# Side-chain replacements in a minibinder against a Marinomonas Hpt domain protein

The helical site on this Marinomonas Hpt domain protein poses a mixed chemical problem: aliphatic side chains lie among lysines, histidines and serines, so a binder must cover nonpolar surface while accommodating charged and polar groups. All structures and binding effects described here are computed, not measured.

Target sequence: MVVDHPHFKSLKDILGRDKLVKVARSYEQDSQAKLIALEQAVQADDLDDVTHLSHSLKSASSNLALVSLASLFAQMEANASQGQTDALGELLQAAKAEYPAALRTLHELL

Starting 93-residue binder: SERDRRIRESLRRLGLGEIRDFREWYPEYAGVADEMERIADETEEVARDPRVVAELVALTYLHLQFVAMGNFELAEEFLEEIKRIIEELRASQ

This is the structural model for those sequences.
């Protein structure tokens, strides 16, 4: 489930389309930059940075009802905060693979 | 109604939890968390419609998220909307 549709509909009802478009655009710019930084942090084994970037991406994705992405970033945050590195590469690749579908679905629901 | 009160109480707990999480992760913005706590208290005082409370909680979360992202211009738009809604609620009493 890429998007929690009841949650997204509620958000759209609250904000209106114009504000939701602004939020979505800002999310796209910020999340693209943070995904690049997150990949660099995983490659460098910078677990504090992985933890912080994953938390940020989880929160922003949750805010837009992108539940599949938010779950992946939550798993990265949990693993990194506990010093566990084995799954981080696979979780990152899953998030990168999911990201275009999440954006496409987000734009379709706007 | 009793159902409305329960919904408002649940929304207030959710909103205060989000403010607490923000304060823990962004201690450099403790003043922002303080302001949003004051707004949560003001919401409890003036807002009786659970849908309006839900809107204020969602706007609070958006404000905090965009502060954390460093998009202060959009963050301020949400805070101004929060203040406008609260002012309108007070004026309609």
């Amino acid at each position: 489930m890429v998007v929690d549709h009841p949650h997204f509909k509620s958000l759209k009802d609250i904000l209106g389309r114009d504000k939701l478009v602004k939020v979505a655009r800002s999310y796209e710019q910020d999340s693209q930059a943070k995904l690049i930084a997150l990949e660099q942090a995983v490659q460098a084994d910078d677990l504090d940075d992985v933890t912080h970037l994953s938390h940020s991406l989880k929160s922003a994705s949750s805010n837009l009802a992108l539940v599949s992405l938010a779950s992946l970033f939550a798993q990265m945050e949990a693993n990194a905060s506990q010093g566990q590195t084995d799954a981080l590469g696979e979780l990152l690749q899953a998030a990168k693979a999911e990201y275009p579908a999440a954006l496409r679905t987000l734009h379709e629901l706007l | 109604s009793e159902r409305d009160r329960r919904i408002r109480e649940s929304l207030r707990r959710l909103g205060l939890g989000e403010i607490r999480d923000f304060r823990e992760w962004y201690p450099e913005y403790a003043g922002v968390a303080d302001e949003m706590e004051r707004i949560a208290d003001e919401t409890e005082e003036v807002a009786r419609d659970p849908r309006v409370v839900a809107e204020l909680v969602a706007l609070t979360y958006l404000h905090l998220q965009f502060v954390a992202m460093g998009n202060f211009e959009l963050a301020e738009e949400f805070l101004e909307e929060i203040k406008r809604i609260i002012e309108e609620l007070r004026a309609s009493q």

Each trial modifies the incumbent, the best design so far, and is compared with it.

## Trial 1: L to H at position 74

Binder L74, in helix 4, rests against target K22. With histidine there, binding is expected to decrease sharply. The new side chain cannot be placed reliably, but a polar imidazole may be a poor partner for the lysine's hydrocarbon stem.

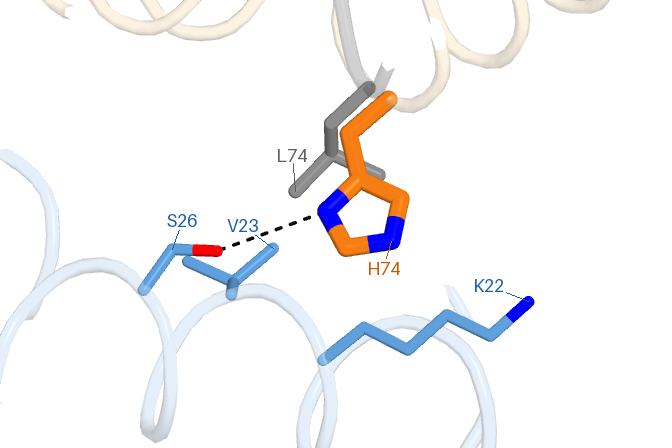
L to H at position 74, with the old side chain gray, the new one orange, and target K22, V23 and S26 blue. Dashes in these pictures mark polar contacts in a single prediction; the text follows the consensus of the predictions, so the two can differ.

## Trial 2: Y to I at position 61

Binder Y61, in helix 3, hydrogen-bonds to the backbone of target S59 and touches target N63. The replacement is estimated to boost binding greatly and is carried forward. I61 only grazes N63, while binder Q65 and F78 gain contacts with target N63 and K19, respectively. Removing the bulky ring may let the helices settle closer.

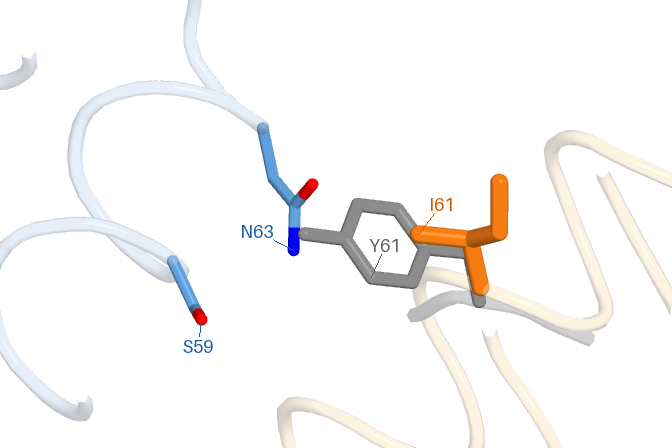
Y to I at position 61, with target S59 and N63.

## Trial 3: W to N at position 25

Binder W25, in helix 1, lies across target T51, H52 and H55. Predicted engagement wanes with asparagine. N25 reaches only H55, suggesting that this patch needs the breadth of the indole.

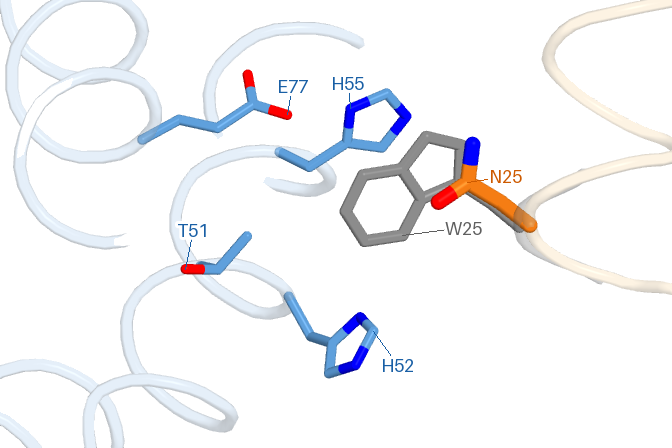
W to N at position 25, with target T51, H52, H55 and E77.

## Trial 4: Q to R at position 65, L to F at position 74

Binder Q65, in helix 3, touches target A60 and hydrogen-bonds to N63, while binder L74 meets target K22 and V23. The pair is expected to weaken binding substantially. R65 contacts target S59 and N63 without the hydrogen bond, F74 meets target K22 and S26, and binder F78 leaves target K19. The lost bond may matter, but the two effects cannot be separated.

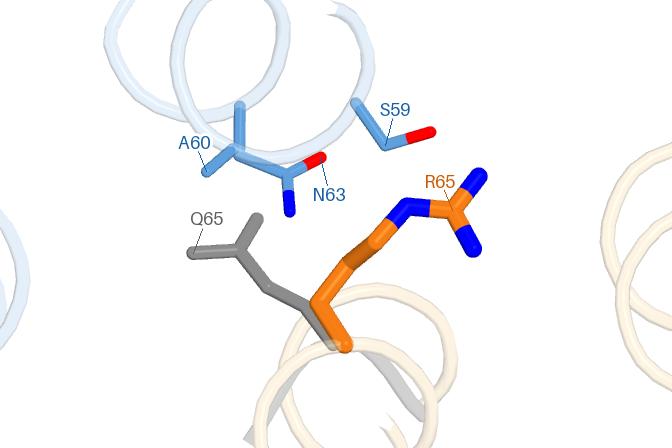
Q to R at position 65, with target S59, A60 and N63.

## Trial 5: M to R at position 69

Binder M69, in helix 3, lies against target S26 and D30. Arginine appears to impair modelled binding. R69 forms a salt bridge with D30 and a hydrogen bond to S26, but binder Q65 and N71 lose their hydrogen bonds to target N63 and S26. The long side chain may gain its partners at its neighbours' expense.

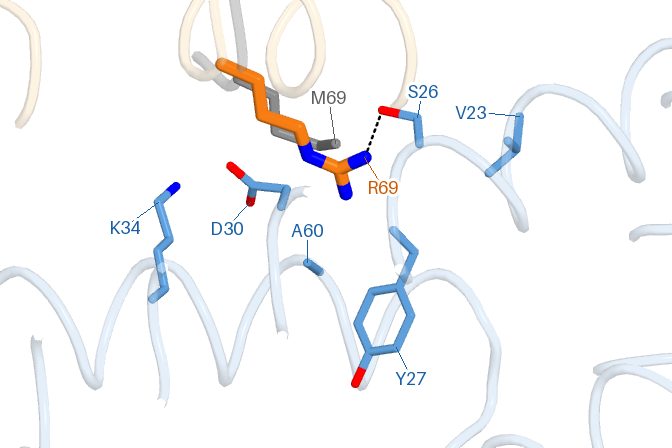
M to R at position 69, with target S26, D30 and nearby residues.

## Trial 6: E to K at position 77

Binder E77, in helix 4, forms a salt bridge with target K22. Once the charge is reversed, binding is expected to fall far below the incumbent's. K77 finds no lasting partner, and binder F78 loses target K19. Repulsion from the target's lysines probably compounds the loss of the bridge.

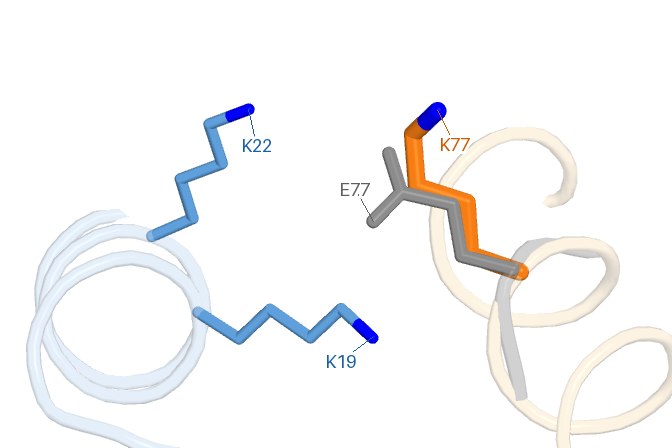
E to K at position 77, with target K19 and K22.

## Trial 7: E to K at position 18, E to L at position 55

Binder E18, in helix 1, has no persistent target contact, and binder E55, in helix 3, touches target I14. The replacements are estimated to boost binding, and both are kept. K18 brushes target N63 and L55 retains I14. Binder L59 gains target L15 and K19 and binder L62 gains target V23, although binder Q65 and F78 shed some packing. Leucine plausibly suits this nonpolar patch better than a carboxylate, but neither replacement is tested alone.

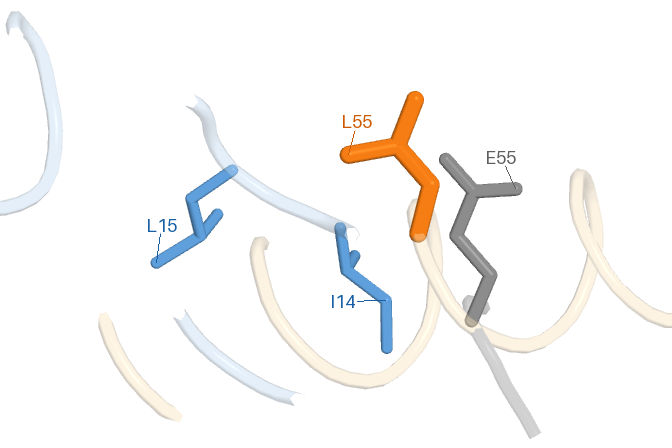
E to L at position 55, with target I14 and L15.

## Trial 8: M to Y at position 69

In the incumbent, binder M69 touches target D30. Predicted engagement wanes steeply with tyrosine. Y69 keeps D30 and adds target A60, so the likely fault is a rigid ring crowding a confined space.

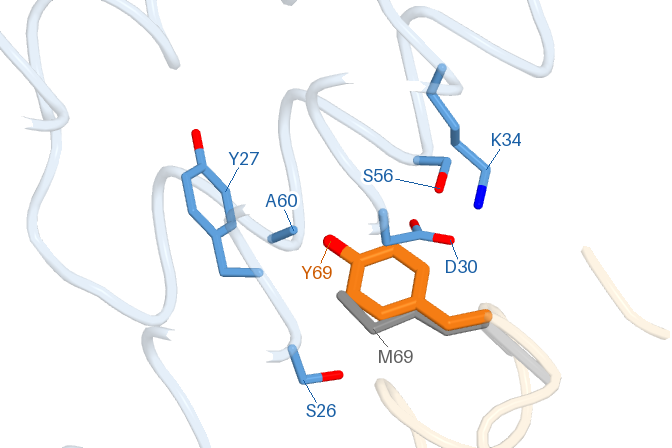
M to Y at position 69, with target D30, A60 and nearby residues.

## Trial 9: M to A at position 69

Binder M69, still against target D30, is shortened to alanine. This is expected to improve binding, and the variant becomes the incumbent. A69 preserves the D30 contact, while binder W25 gains a backbone hydrogen bond to target H52 and a hydrogen bond to target H55. Together with the arginine and tyrosine results, this suggests that a small residue here permits a better fit elsewhere.

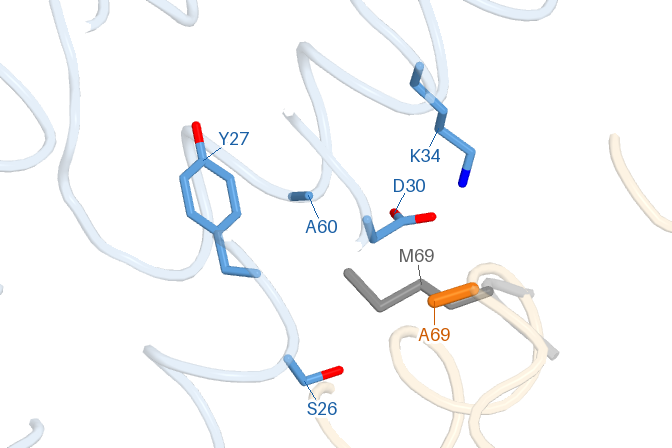
M to A at position 69, with target S26, D30 and nearby residues.

## Trial 10: L to Y at position 74

Binder L74 sits against target K22. Tyrosine appears to have little effect on modelled binding, so leucine stays. Y74 touches target K22 and S26 and hydrogen-bonds to target R25, while binder N71 loses its bond to S26. These changes may cancel, and ring size alone seems not to explain the histidine result.

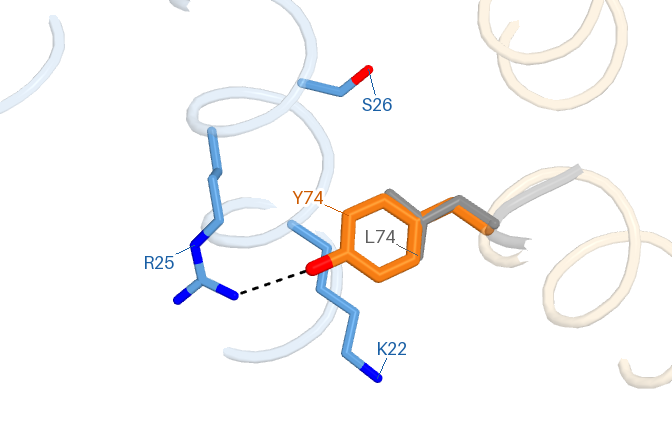
L to Y at position 74, with target K22, R25 and S26.

## Trial 11: Q to N at position 65, F to L at position 66

Binder Q65 touches target A60 and hydrogen-bonds to N63, and its neighbour F66 covers target V23 and S26. With both shortened, binding is expected to decrease. N65 keeps the hydrogen bond but loses A60, and L66 merely skims S26. Reduced packing at either position could be responsible.

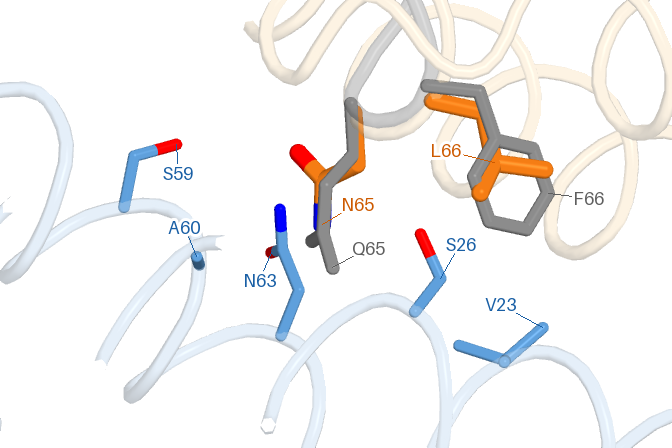
Q to N at position 65 and F to L at position 66, with target V23, S26, S59, A60 and N63.

## Trial 12: Q to V at position 65

Binder Q65, the partner of target A60 and N63, is now replaced alone. Valine is estimated to diminish binding greatly. V65 touches N63, but its side chain cannot hydrogen-bond. Binder W25 also loses its bonds to the target histidines, and binder Y26 leaves target H52. Glutamine's reach and amide may help align the wider interface.

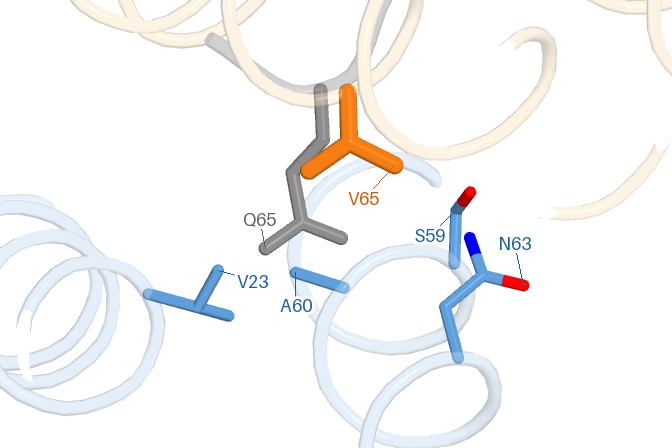
Q to V at position 65, with target V23, S59, A60 and N63.

## Trial 13: F to W at position 78

Binder F78, in helix 4, lies against target K19 and V23. Predicted engagement persists essentially unchanged with tryptophan, and the incumbent stands. W78 adds target L15 as binder L62 relinquishes it, so the larger ring may simply redistribute packing.

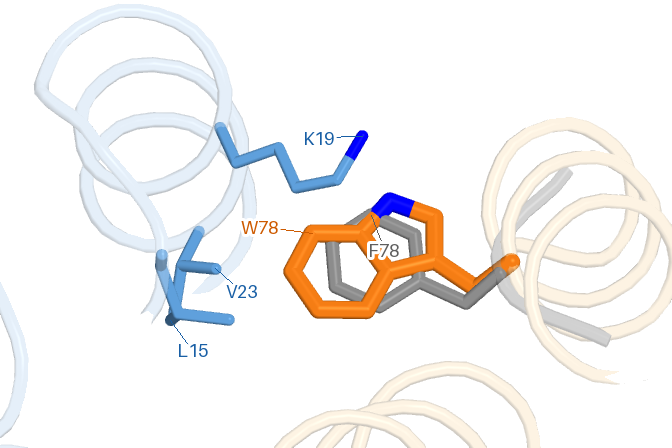
F to W at position 78, with target L15, K19 and V23.

## Trial 14: A to R at position 54, E to F at position 77

Binder A54, in helix 3, touches target I14, and binder E77 pairs with target K22. The combination is expected to weaken binding severely. R54 makes no stable contact, F77 meets target K19 with no salt bridge, and binder K18, W25 and Y26 lose interactions. Either replacement could contribute, although a cost for removing the carboxylate would agree with trial 6.

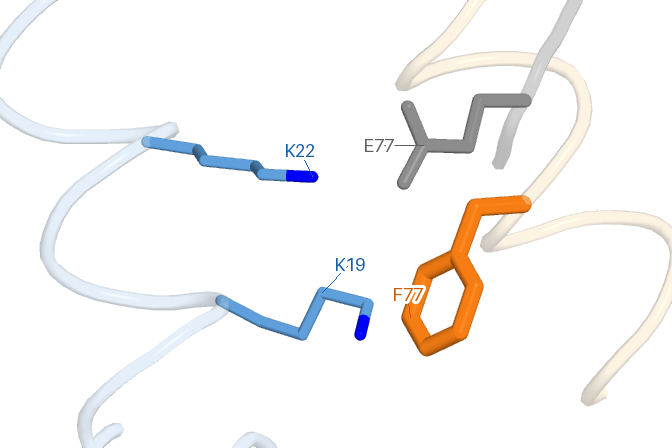
E to F at position 77, with target K19 and K22.

## Trial 15: Y to M at position 26

Binder Y26, in a loop, touches target H52 and hydrogen-bonds to target S56. Methionine appears to leave modelled binding about level and is not adopted. M26 has only a glancing contact with H52, suggesting that the tyrosine's interactions bring little net benefit.

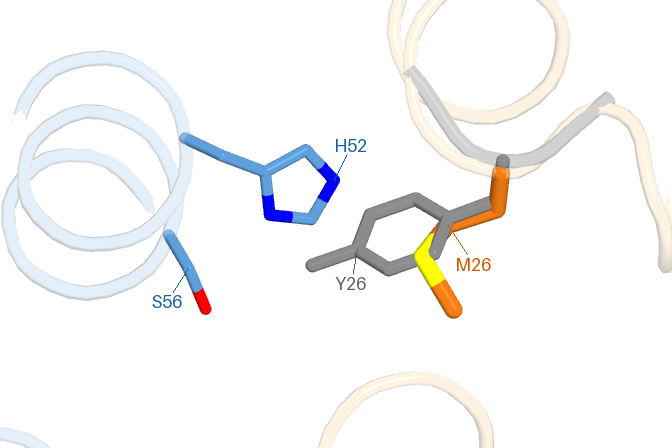
Y to M at position 26, with target H52 and S56.

## Trial 16: L to F at position 55, A to L at position 58

In helix 3, binder L55 contacts target I14, and binder A58 lightly touches target I14 and L15. With both enlarged, binding is expected to stay level with the incumbent, which is retained. Both new residues cover I14 and L15, with F55 also reaching target K19 and L58 target L11. Contacts lost by binder L59, I61 and E81 may offset these gains.

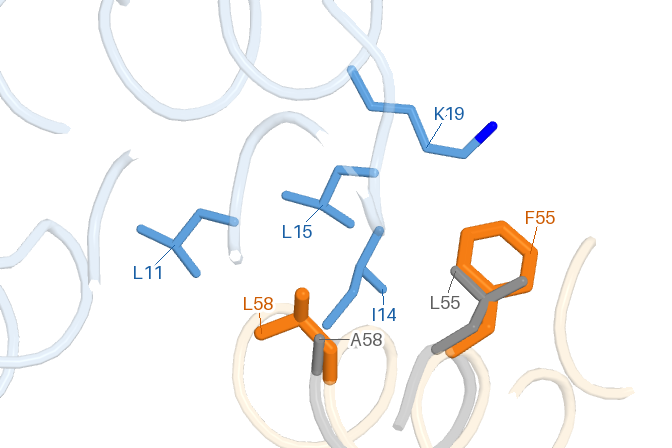
L to F at position 55 and A to L at position 58, with target L11, I14, L15 and K19.

## Trial 17: D to L at position 21

Binder D21, in helix 1, hydrogen-bonds to target H55. Leucine is estimated to diminish binding. L21 still touches H55 and binder W25 gains target E77, but W25 loses its own bond to H55, and binder K18 and I61 lose interactions with target N63. The carboxylate probably helps organize this polar region.

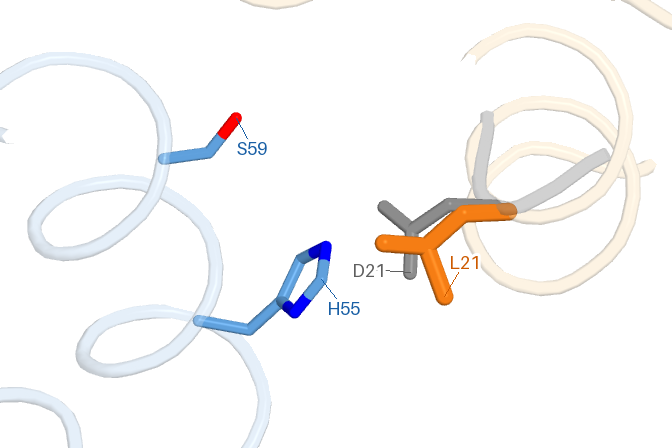
D to L at position 21, with target H55 and S59.

## Trial 18: I to N at position 61, F to K at position 78

Binder I61 contacts target N63, and binder F78 covers target K19 and V23. Predicted engagement wanes drastically with the pair. Neither new residue can be positioned with confidence, so contacts offer no explanation. Lost nonpolar surface and a positive charge near K19 are both plausible causes.

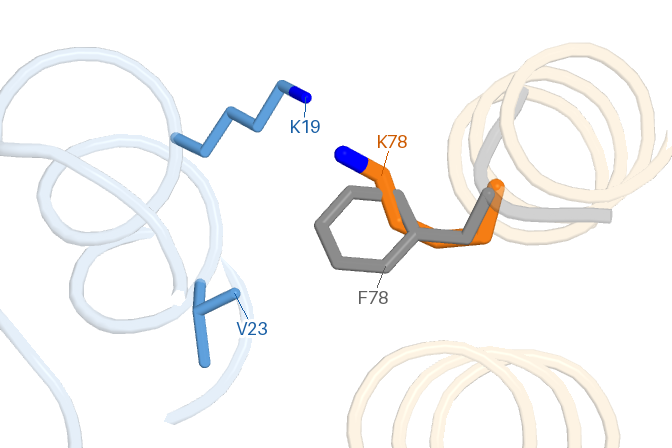
F to K at position 78, with target K19 and V23.

## The resulting design and the target's preferences

The best design is that of trial 9, which is predicted to bind far better than the start. It carries E to K at position 18, E to L at position 55, Y to I at position 61 and M to A at position 69.

Final sequence: SERDRRIRESLRRLGLGKIRDFREWYPEYAGVADEMERIADETEEVARDPRVVALLVALTILHLQFVAAGNFELAEEFLEEIKRIIEELRASQ

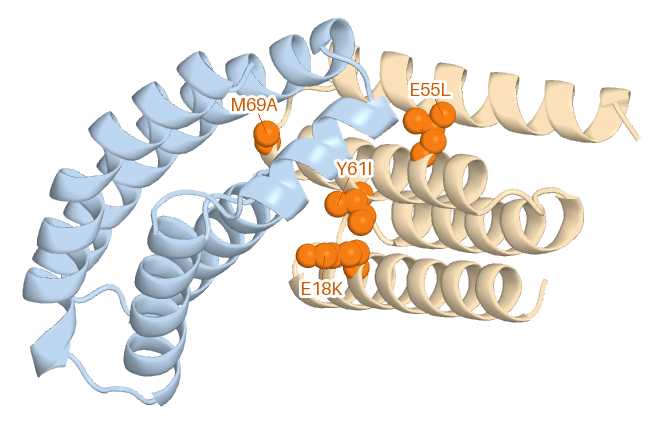
The final complex, with the target pale blue, the binder pale orange, and side chains that differ from the start as orange spheres.

The predictions favor nonpolar cover over target I14, L15 and V23, supplied by binder A54, L55, L59, L62, F66 and F78, with no evident benefit from further bulk at positions 55, 58 or 78. Beside target K22 they favor leucine or tyrosine at binder position 74 and a carboxylate at 77, and binder E81 pairs similarly with target K19.

On the polar side, they favor binder W25 and a hydrogen-bonding D21 at the target histidines, and binder Q65 reaching target A60 and N63. Isoleucine is preferred to tyrosine at binder position 61, and alanine to longer side chains at 69. They argue against positive charge at binder position 77, histidine at 74, a small residue at 25, nonpolar replacements at 21 or 65, and bulk at 69, even when it adds contacts.